Side-chain edits in a minibinder against a psyllid proteasome subunit

The target is proteasome subunit alpha type-4-like from Psyllidae, possibly a single domain of it: IQVSLAEKAVRCSRTVMGLKSENGILLICSLDEAQRHSMNRVIQISGNMIAAGTGFPGDILFLMNKAHIIADKYKLNFQQDMPLDEFVEEMADLISLNTILKSARPYRACLIVAGWDVSAGYQVYVINPDGQSSKWSAVAIGKDAVSCKSQHEKQVHTIQNMSLNMAKKLGVDIYLNTVSKDVNSMDMVWLKSVDNNIQVTRVSP

The starting binder has 68 residues: SLFDGAFDRAMRANGLEGVSPERHAFIRDRFRRWYDRQRRRSGLPTPPFAEANAFMAETAALVAELLQ

Backbone model:
Amino acid sequence: IQVSLAEKAVRCSRTVMGLKSENGILLICSLDEAQRHSMNRVIQISGNMIAAGTGFPGDILFLMNKAHIIADKYKLNFQQDMPLDEFVEEMADLISLNTILKSARPYRACLIVAGWDVSAGYQVYVINPDGQSSKWSAVAIGKDAVSCKSQHEKQVHTIQNMSLNMAKKLGVDIYLNTVSKDVNSMDMVWLKSVDNNIQVTRVSP
Amino acid sequence: SLFDGAFDRAMRANGLEGVSPERHAFIRDRFRRWYDRQRRRSGLPTPPFAEANAFMAETAALVAELLQ
């Protein structure tokens, strides 16, 4: 019951998209004028990971602060960036505990976390309010998730074999057809690895 | 099993033997994922106790923090 309310809050919130390509990953989030401050944008968690969330702003802020602490602590302890899969597991544990303990409520937030992992390559993860995580080639969360998923399914062959530039074009096209006609409402960030140097860039449509 | 011995020892060392079934299941699953990862990385049949104890202490703090 409490998890279903959290999931409903996410479905009523602004849309975030994630796309994986052969040579990078891309996150796109929808901003209205009330949401154009830093915690509503795509953020960099660490050198190898970017993320965006949707749902209740206070829960998103809290989870993103925990994300930075977790990633920073790992780097301090091990002198290397936290592997993406370990990061997602740790965040999922944090989130799932709020669904297990009687004294806590589920976080009313859903996260897309994406990045580079030396063993698995580029990956896009979703972490749901129930603490379950999943990997995707293309995904959307928020109020337009169903419409975006329908468009992703129509483009499955393209998604399987696209460059990052193709992913950007596809993401913009889907955004304009399903989320908003206002090109200024999107915040779009990609991450790519060039000669083991990870570049995170806020990009234009 | 070696896992059960490591888990039980770490649980005792951190005062976690009396936790609710839901907490116990969470702690056990999280510890198993850590345990298996350390075995793969080290090649040892079981991780050193000092490392297992430190990880369980972090797990205990995580569970305690969310009670607030």

The site is mostly helical. It includes the target's acidic Glu86, Glu89, Glu90 and Asp93, its hydrophobic Leu94, Leu97, Ile100 and Leu101, and its basic Lys66 and Lys73. The binder meets this surface with its second and third helices.

All structures and binding effects here are computed, and none of these binders has been made or assayed. Every edit is to the binder, and each variant is built on and compared with the template, the best design so far.

Arg23Phe + Arg30His is predicted to weaken binding greatly. On the template's second helix, Arg23 rests against target Leu101, and Arg30 forms salt bridges with target Glu90 and Asp93. The variant has no reliable bound structure from which to read new contacts. Histidine is shorter than arginine and mostly neutral, so lost charge pairing is a plausible cause, though either edit could be responsible.

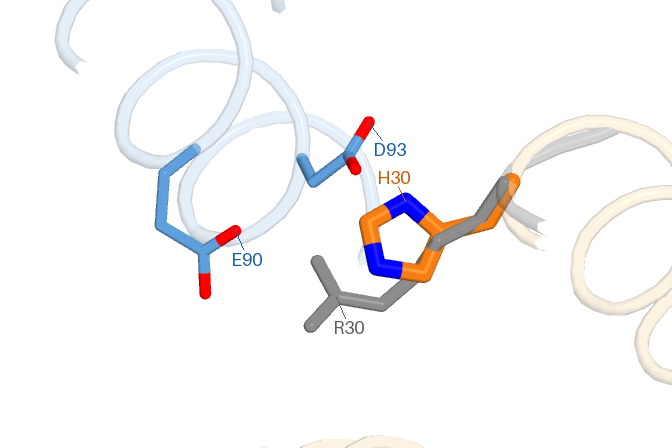
Arg30His is overlaid on the template's pose, with the old side chain gray, the new one orange, and target Glu90 and Asp93 blue. Here and below, any dashes link polar atoms that lie close in one sampled model; a bond that most other predictions lack is treated as absent in the text.

Glu65Val + Leu66Lys + Leu67Tyr gives a large predicted loss. On the template's third helix, Glu65 pairs with target Lys66, Leu66 lies against target Leu94 and Leu97, and Leu67 only grazes target Ser103. The variant cannot be placed with confidence. It removes an acid, puts a charge beside hydrophobic residues and adds bulk, and these effects cannot be separated.

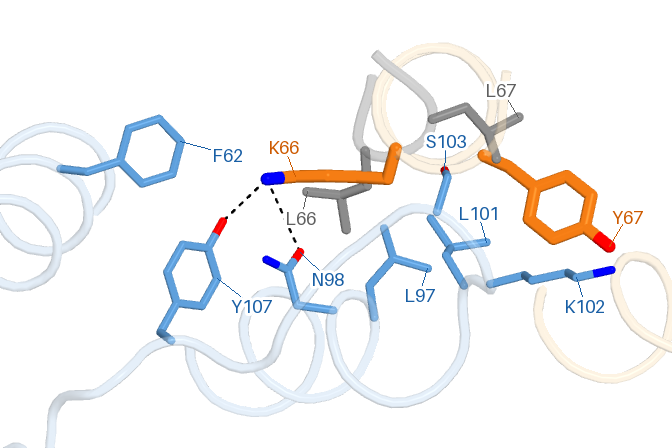
Leu66Lys and Leu67Tyr are shown with target residues including Leu97, Leu101 and Ser103.

With Glu22Tyr + Arg23Trp + Arg33Tyr, the modelled interface deteriorates sharply. In the template, Glu22 touches target Ile100, Arg23 touches target Leu101, and Arg33 bridges to target Glu89 and Asp93. Aromatic rings might seem suited to the hydrophobic patch, but no dependable pose emerges. They may be too large, or the missing charge at position 33 may outweigh any benefit.

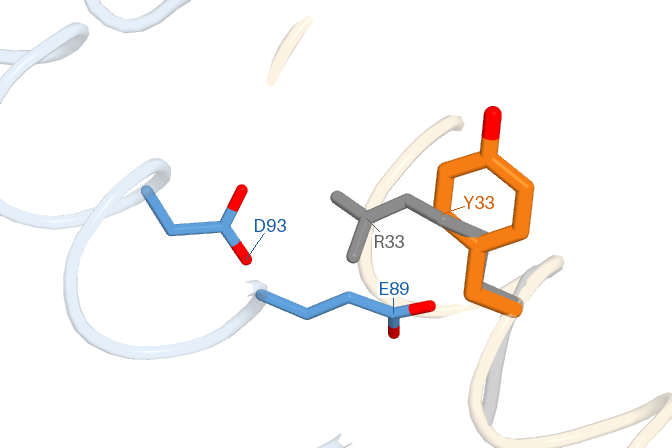
Arg33Tyr is overlaid on the template's pose beside target Glu89 and Asp93.

Arg33His alone is strongly disfavored by the calculation. Replacing the arginine that pairs with target Glu89 and Asp93 is enough to leave the binder's placement uncertain. Histidine probably lacks both the reach and the steady positive charge to engage these acids.

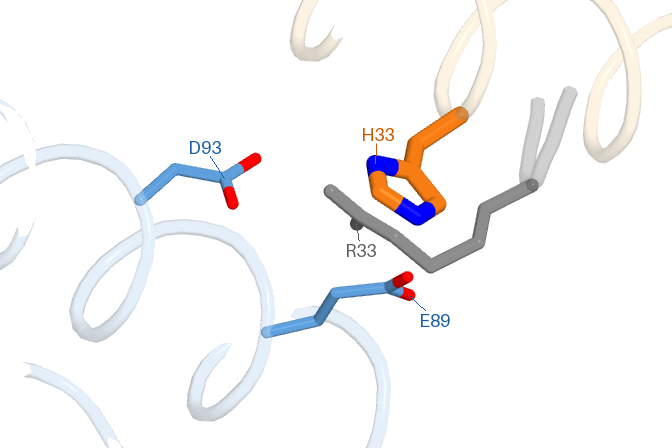
Arg33His appears with target Glu89 and Asp93.

Arg33Glu is predicted to weaken binding severely. Its new contacts are unresolved, but a carboxylate facing target Glu89 and Asp93 would be expected to turn attraction into repulsion. Taken with the histidine and tyrosine variants, this suggests that binder position 33 needs a long, positive side chain.

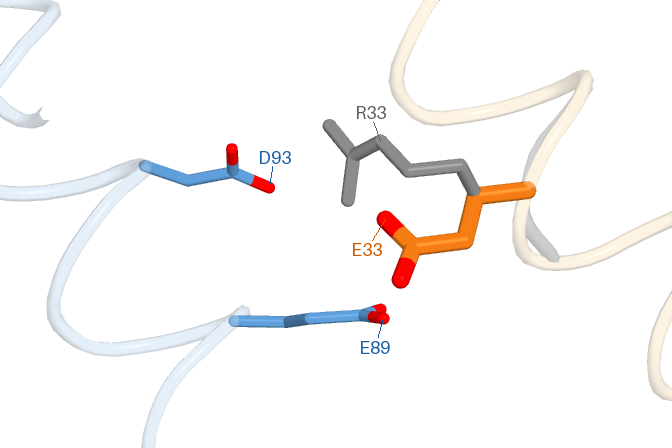
Arg33Glu is superimposed on the template's pose near target Glu89 and Asp93.

Arg37Asn + Glu65Trp + Leu66Asn brings a predicted loss. The template's Arg37 lies along target Glu86 and pairs with target Glu89. The edits neutralize this arginine and the binder's partner for target Lys66, and they make a hydrophobic contact residue polar. Any of these could hurt, and the modelled complex is too uncertain to show which does.

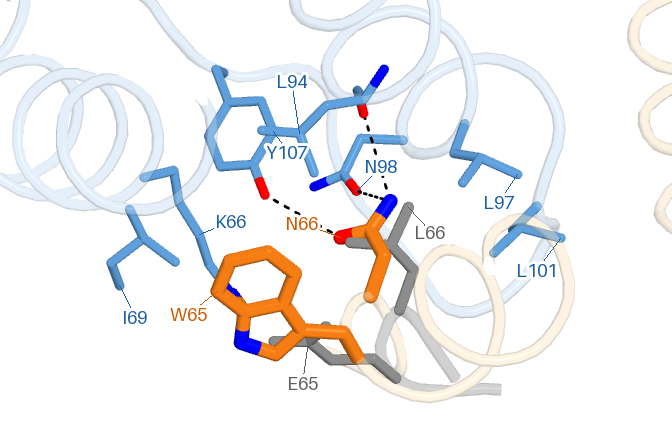
Leu66Asn and Glu65Trp are drawn with target residues including Lys66, Leu94 and Leu97.

For Val63Tyr, the calculation predicts much weaker binding. The binder's compact Val63 sits against target Leu97, whereas the tyrosine variant finds no convincing bound arrangement. The likely reason is size: a large ring in a space suited to valine could hold the helices apart.

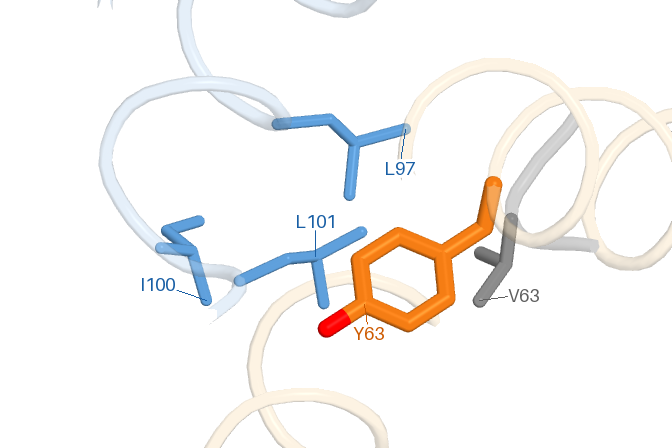
Val63Tyr is overlaid on the template's pose with target Leu97, Ile100 and Leu101.

Arg30His + Arg41Leu is heavily disfavored by the calculation. The template's Arg30 pairs with target Glu90 and Asp93, and its Arg41 with target Glu86. The variant's contacts cannot be trusted, but stripping positive charge from a helix that faces acids is a reasonable explanation. Neither edit is tested alone, so their shares are unknown.

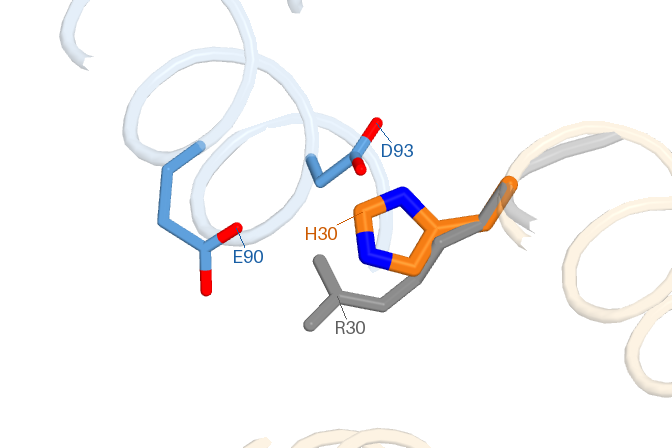
Arg30His is set on the template's pose next to target Glu90 and Asp93.

Under Glu58Asp + Glu65Val + Leu66Met, the modelled interface deteriorates. The binder's Glu58 and Glu65 pair in the template with target Lys73 and Lys66, respectively. Aspartate keeps the charge but may fall short, valine cannot form a salt bridge, and methionine reshapes a hydrophobic contact. Without a well-defined pose, these remain possibilities, and the starting binder is still the template.

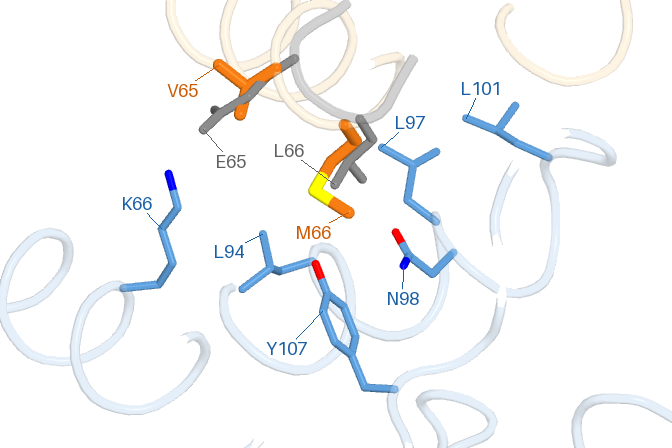
Leu66Met and Glu65Val appear with target residues including Lys66, Leu94 and Leu97.

Phe26Trp + Leu67Ala is predicted to strengthen binding. Like the phenylalanine, the binder's Trp26 lies against target Asp93, Leu97 and Ile100, and it adds a hydrogen bond to target Ser96. An indole offers a broad surface with an NH donor, which suits this border between polar and hydrophobic residues. Ala67 gives up a faint contact with target Ser103, and binder Leu62 loses touch with target Leu97. The hydrogen bond may explain the gain, although the edits are not isolated. Both are carried into the new template.

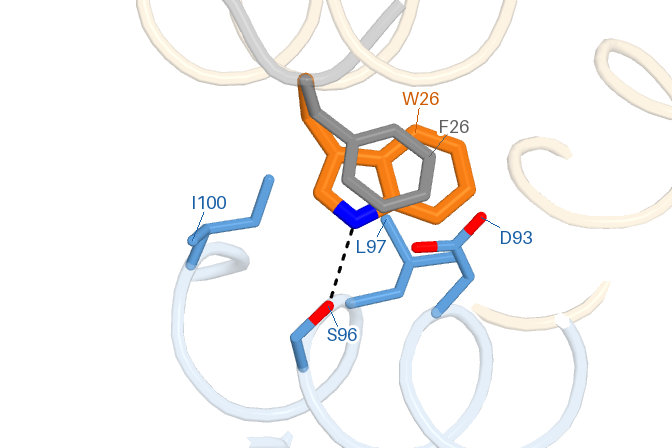
Phe26Trp is shown with target Asp93, Ser96, Leu97 and Ile100.

Arg23Val yields a large predicted gain. Where arginine leaned on target Leu101, valine settles against target Ile100. Elsewhere, binder Trp26 gains a hydrogen bond to the backbone of target Asp93, binder Leu62 returns to target Leu97, and the backbone of binder Ala67 hydrogen-bonds to target Ser103. Binder Leu66 loses a contact it had with target Leu101. A small nonpolar side chain probably fits this patch better than a long charged one, letting both helices reseat. This variant becomes the template.

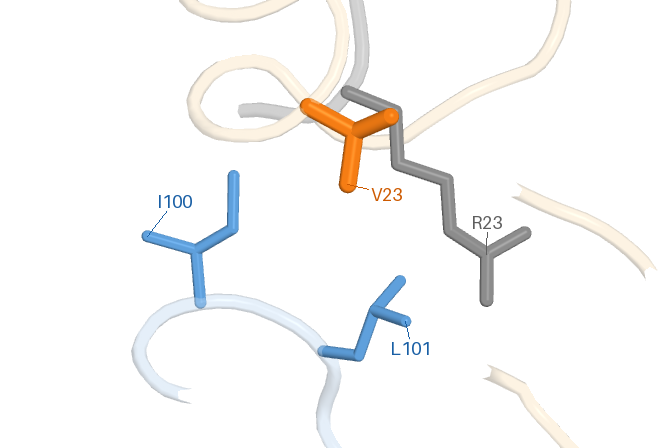
Arg23Val is drawn beside target Ile100 and Leu101.

With Arg30Glu, predicted binding falls steeply. The template's Arg30 rests on target Asp93 and forms salt bridges with it and target Glu90. After the charge reversal, the binder has no reliable placement, most likely because acid now faces acid.

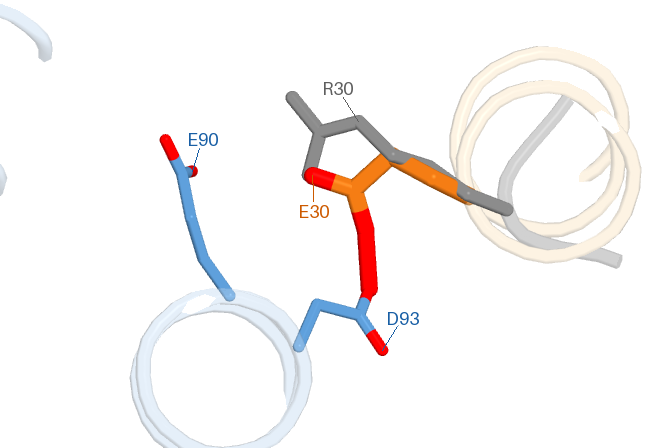
Arg30Glu appears with target Glu90 and Asp93.

Arg30Lys + Leu66Thr + Ala67Ser is favored by the calculation. The binder's Lys30 preserves the salt bridges to target Glu90 and Asp93, so arginine itself appears dispensable there. Thr66 keeps the contact with target Leu97 and adds target Leu101, while Ser67 retains the backbone hydrogen bond to target Ser103. The small, branched threonine may fit well among the leucines, but no single edit can take the credit. All three pass into the template.

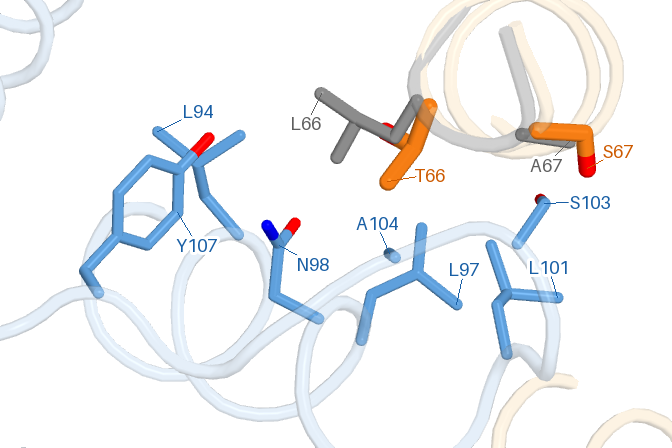
Leu66Thr and Ala67Ser are shown with target residues including Leu97, Leu101 and Ser103.

Lys30Met + Val63Tyr produces a large predicted loss. Methionine still touches target Asp93, but the salt bridges from position 30 are gone. Tyr63 meets target Leu101 instead of Leu97, and binder Val23 comes away from target Ile100. Lost charge and excess bulk may both contribute, in keeping with the earlier variants at these positions.

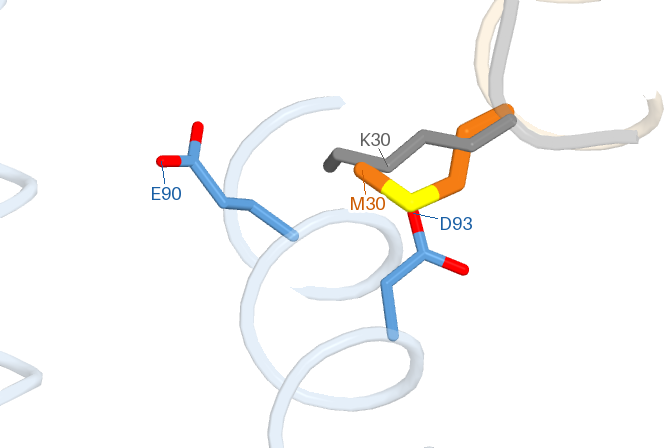
Lys30Met is drawn with target Glu90 and Asp93.

Trp26Lys + Arg37Asn is predicted to weaken binding markedly. Lys26 forms a salt bridge with target Asp93 and still reaches target Ser96 and Ile100, but it lacks tryptophan's contact with target Leu97. Asn37 merely brushes target Glu86, whereas arginine paired with target Glu86 and Glu89. Binder Thr66 picks up target Asn98. The new contacts apparently cannot make up for the lost ring, the lost arginine, or both, and the template stands.

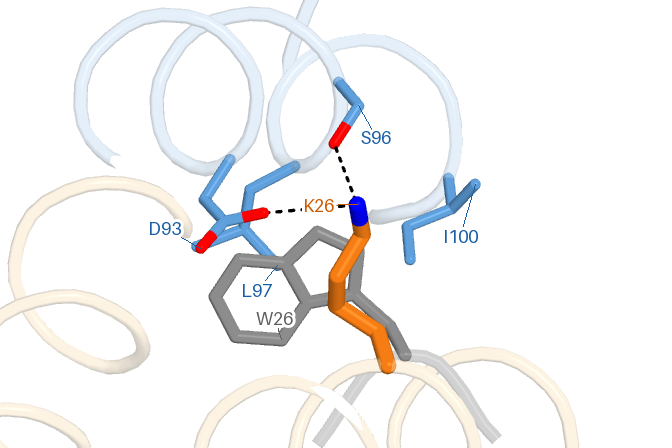
Trp26Lys appears with target Asp93, Ser96, Leu97 and Ile100.

The best design overall carries Arg23Val + Phe26Trp + Arg30Lys + Leu66Thr + Leu67Ser relative to the start. Its interface is modelled with confidence, and it is predicted to bind far better than the starting binder.

Its sequence is: SLFDGAFDRAMRANGLEGVSPEVHAWIRDKFRRWYDRQRRRSGLPTPPFAEANAFMAETAALVAETSQ

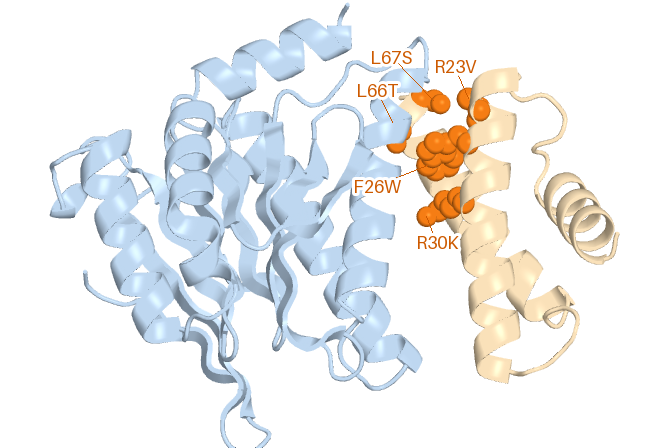
The whole final complex shows the target in pale blue, the binder in pale orange, and the side chains that differ from the start as orange spheres.

Against this target, the predictions favor a second helix with long, positive side chains facing the acids: Lys30 for target Glu90 and Asp93, Arg33 for target Glu89 and Asp93, Arg37 for target Glu86 and Glu89, and Arg41 for target Glu86. The evidence is firmest at positions 30 and 33, which are tested singly. The same helix does best with a small hydrophobic residue at 23 against target Ile100, and with tryptophan at 26 covering target Leu97 and Ile100 while hydrogen-bonding to target Ser96.

On the third helix, the favored design sets Leu62, a compact Val63 and Thr66 against target Leu97, and uses the backbone of residue 67 to reach target Ser103. It keeps Glu58 and Glu65 opposite the target's lysines, although their individual worth is untested. The predictions argue against neutral or acidic residues facing the acidic stretch, against a bulky ring at binder position 63 and, less certainly, against giving up the aromatic surface at position 26.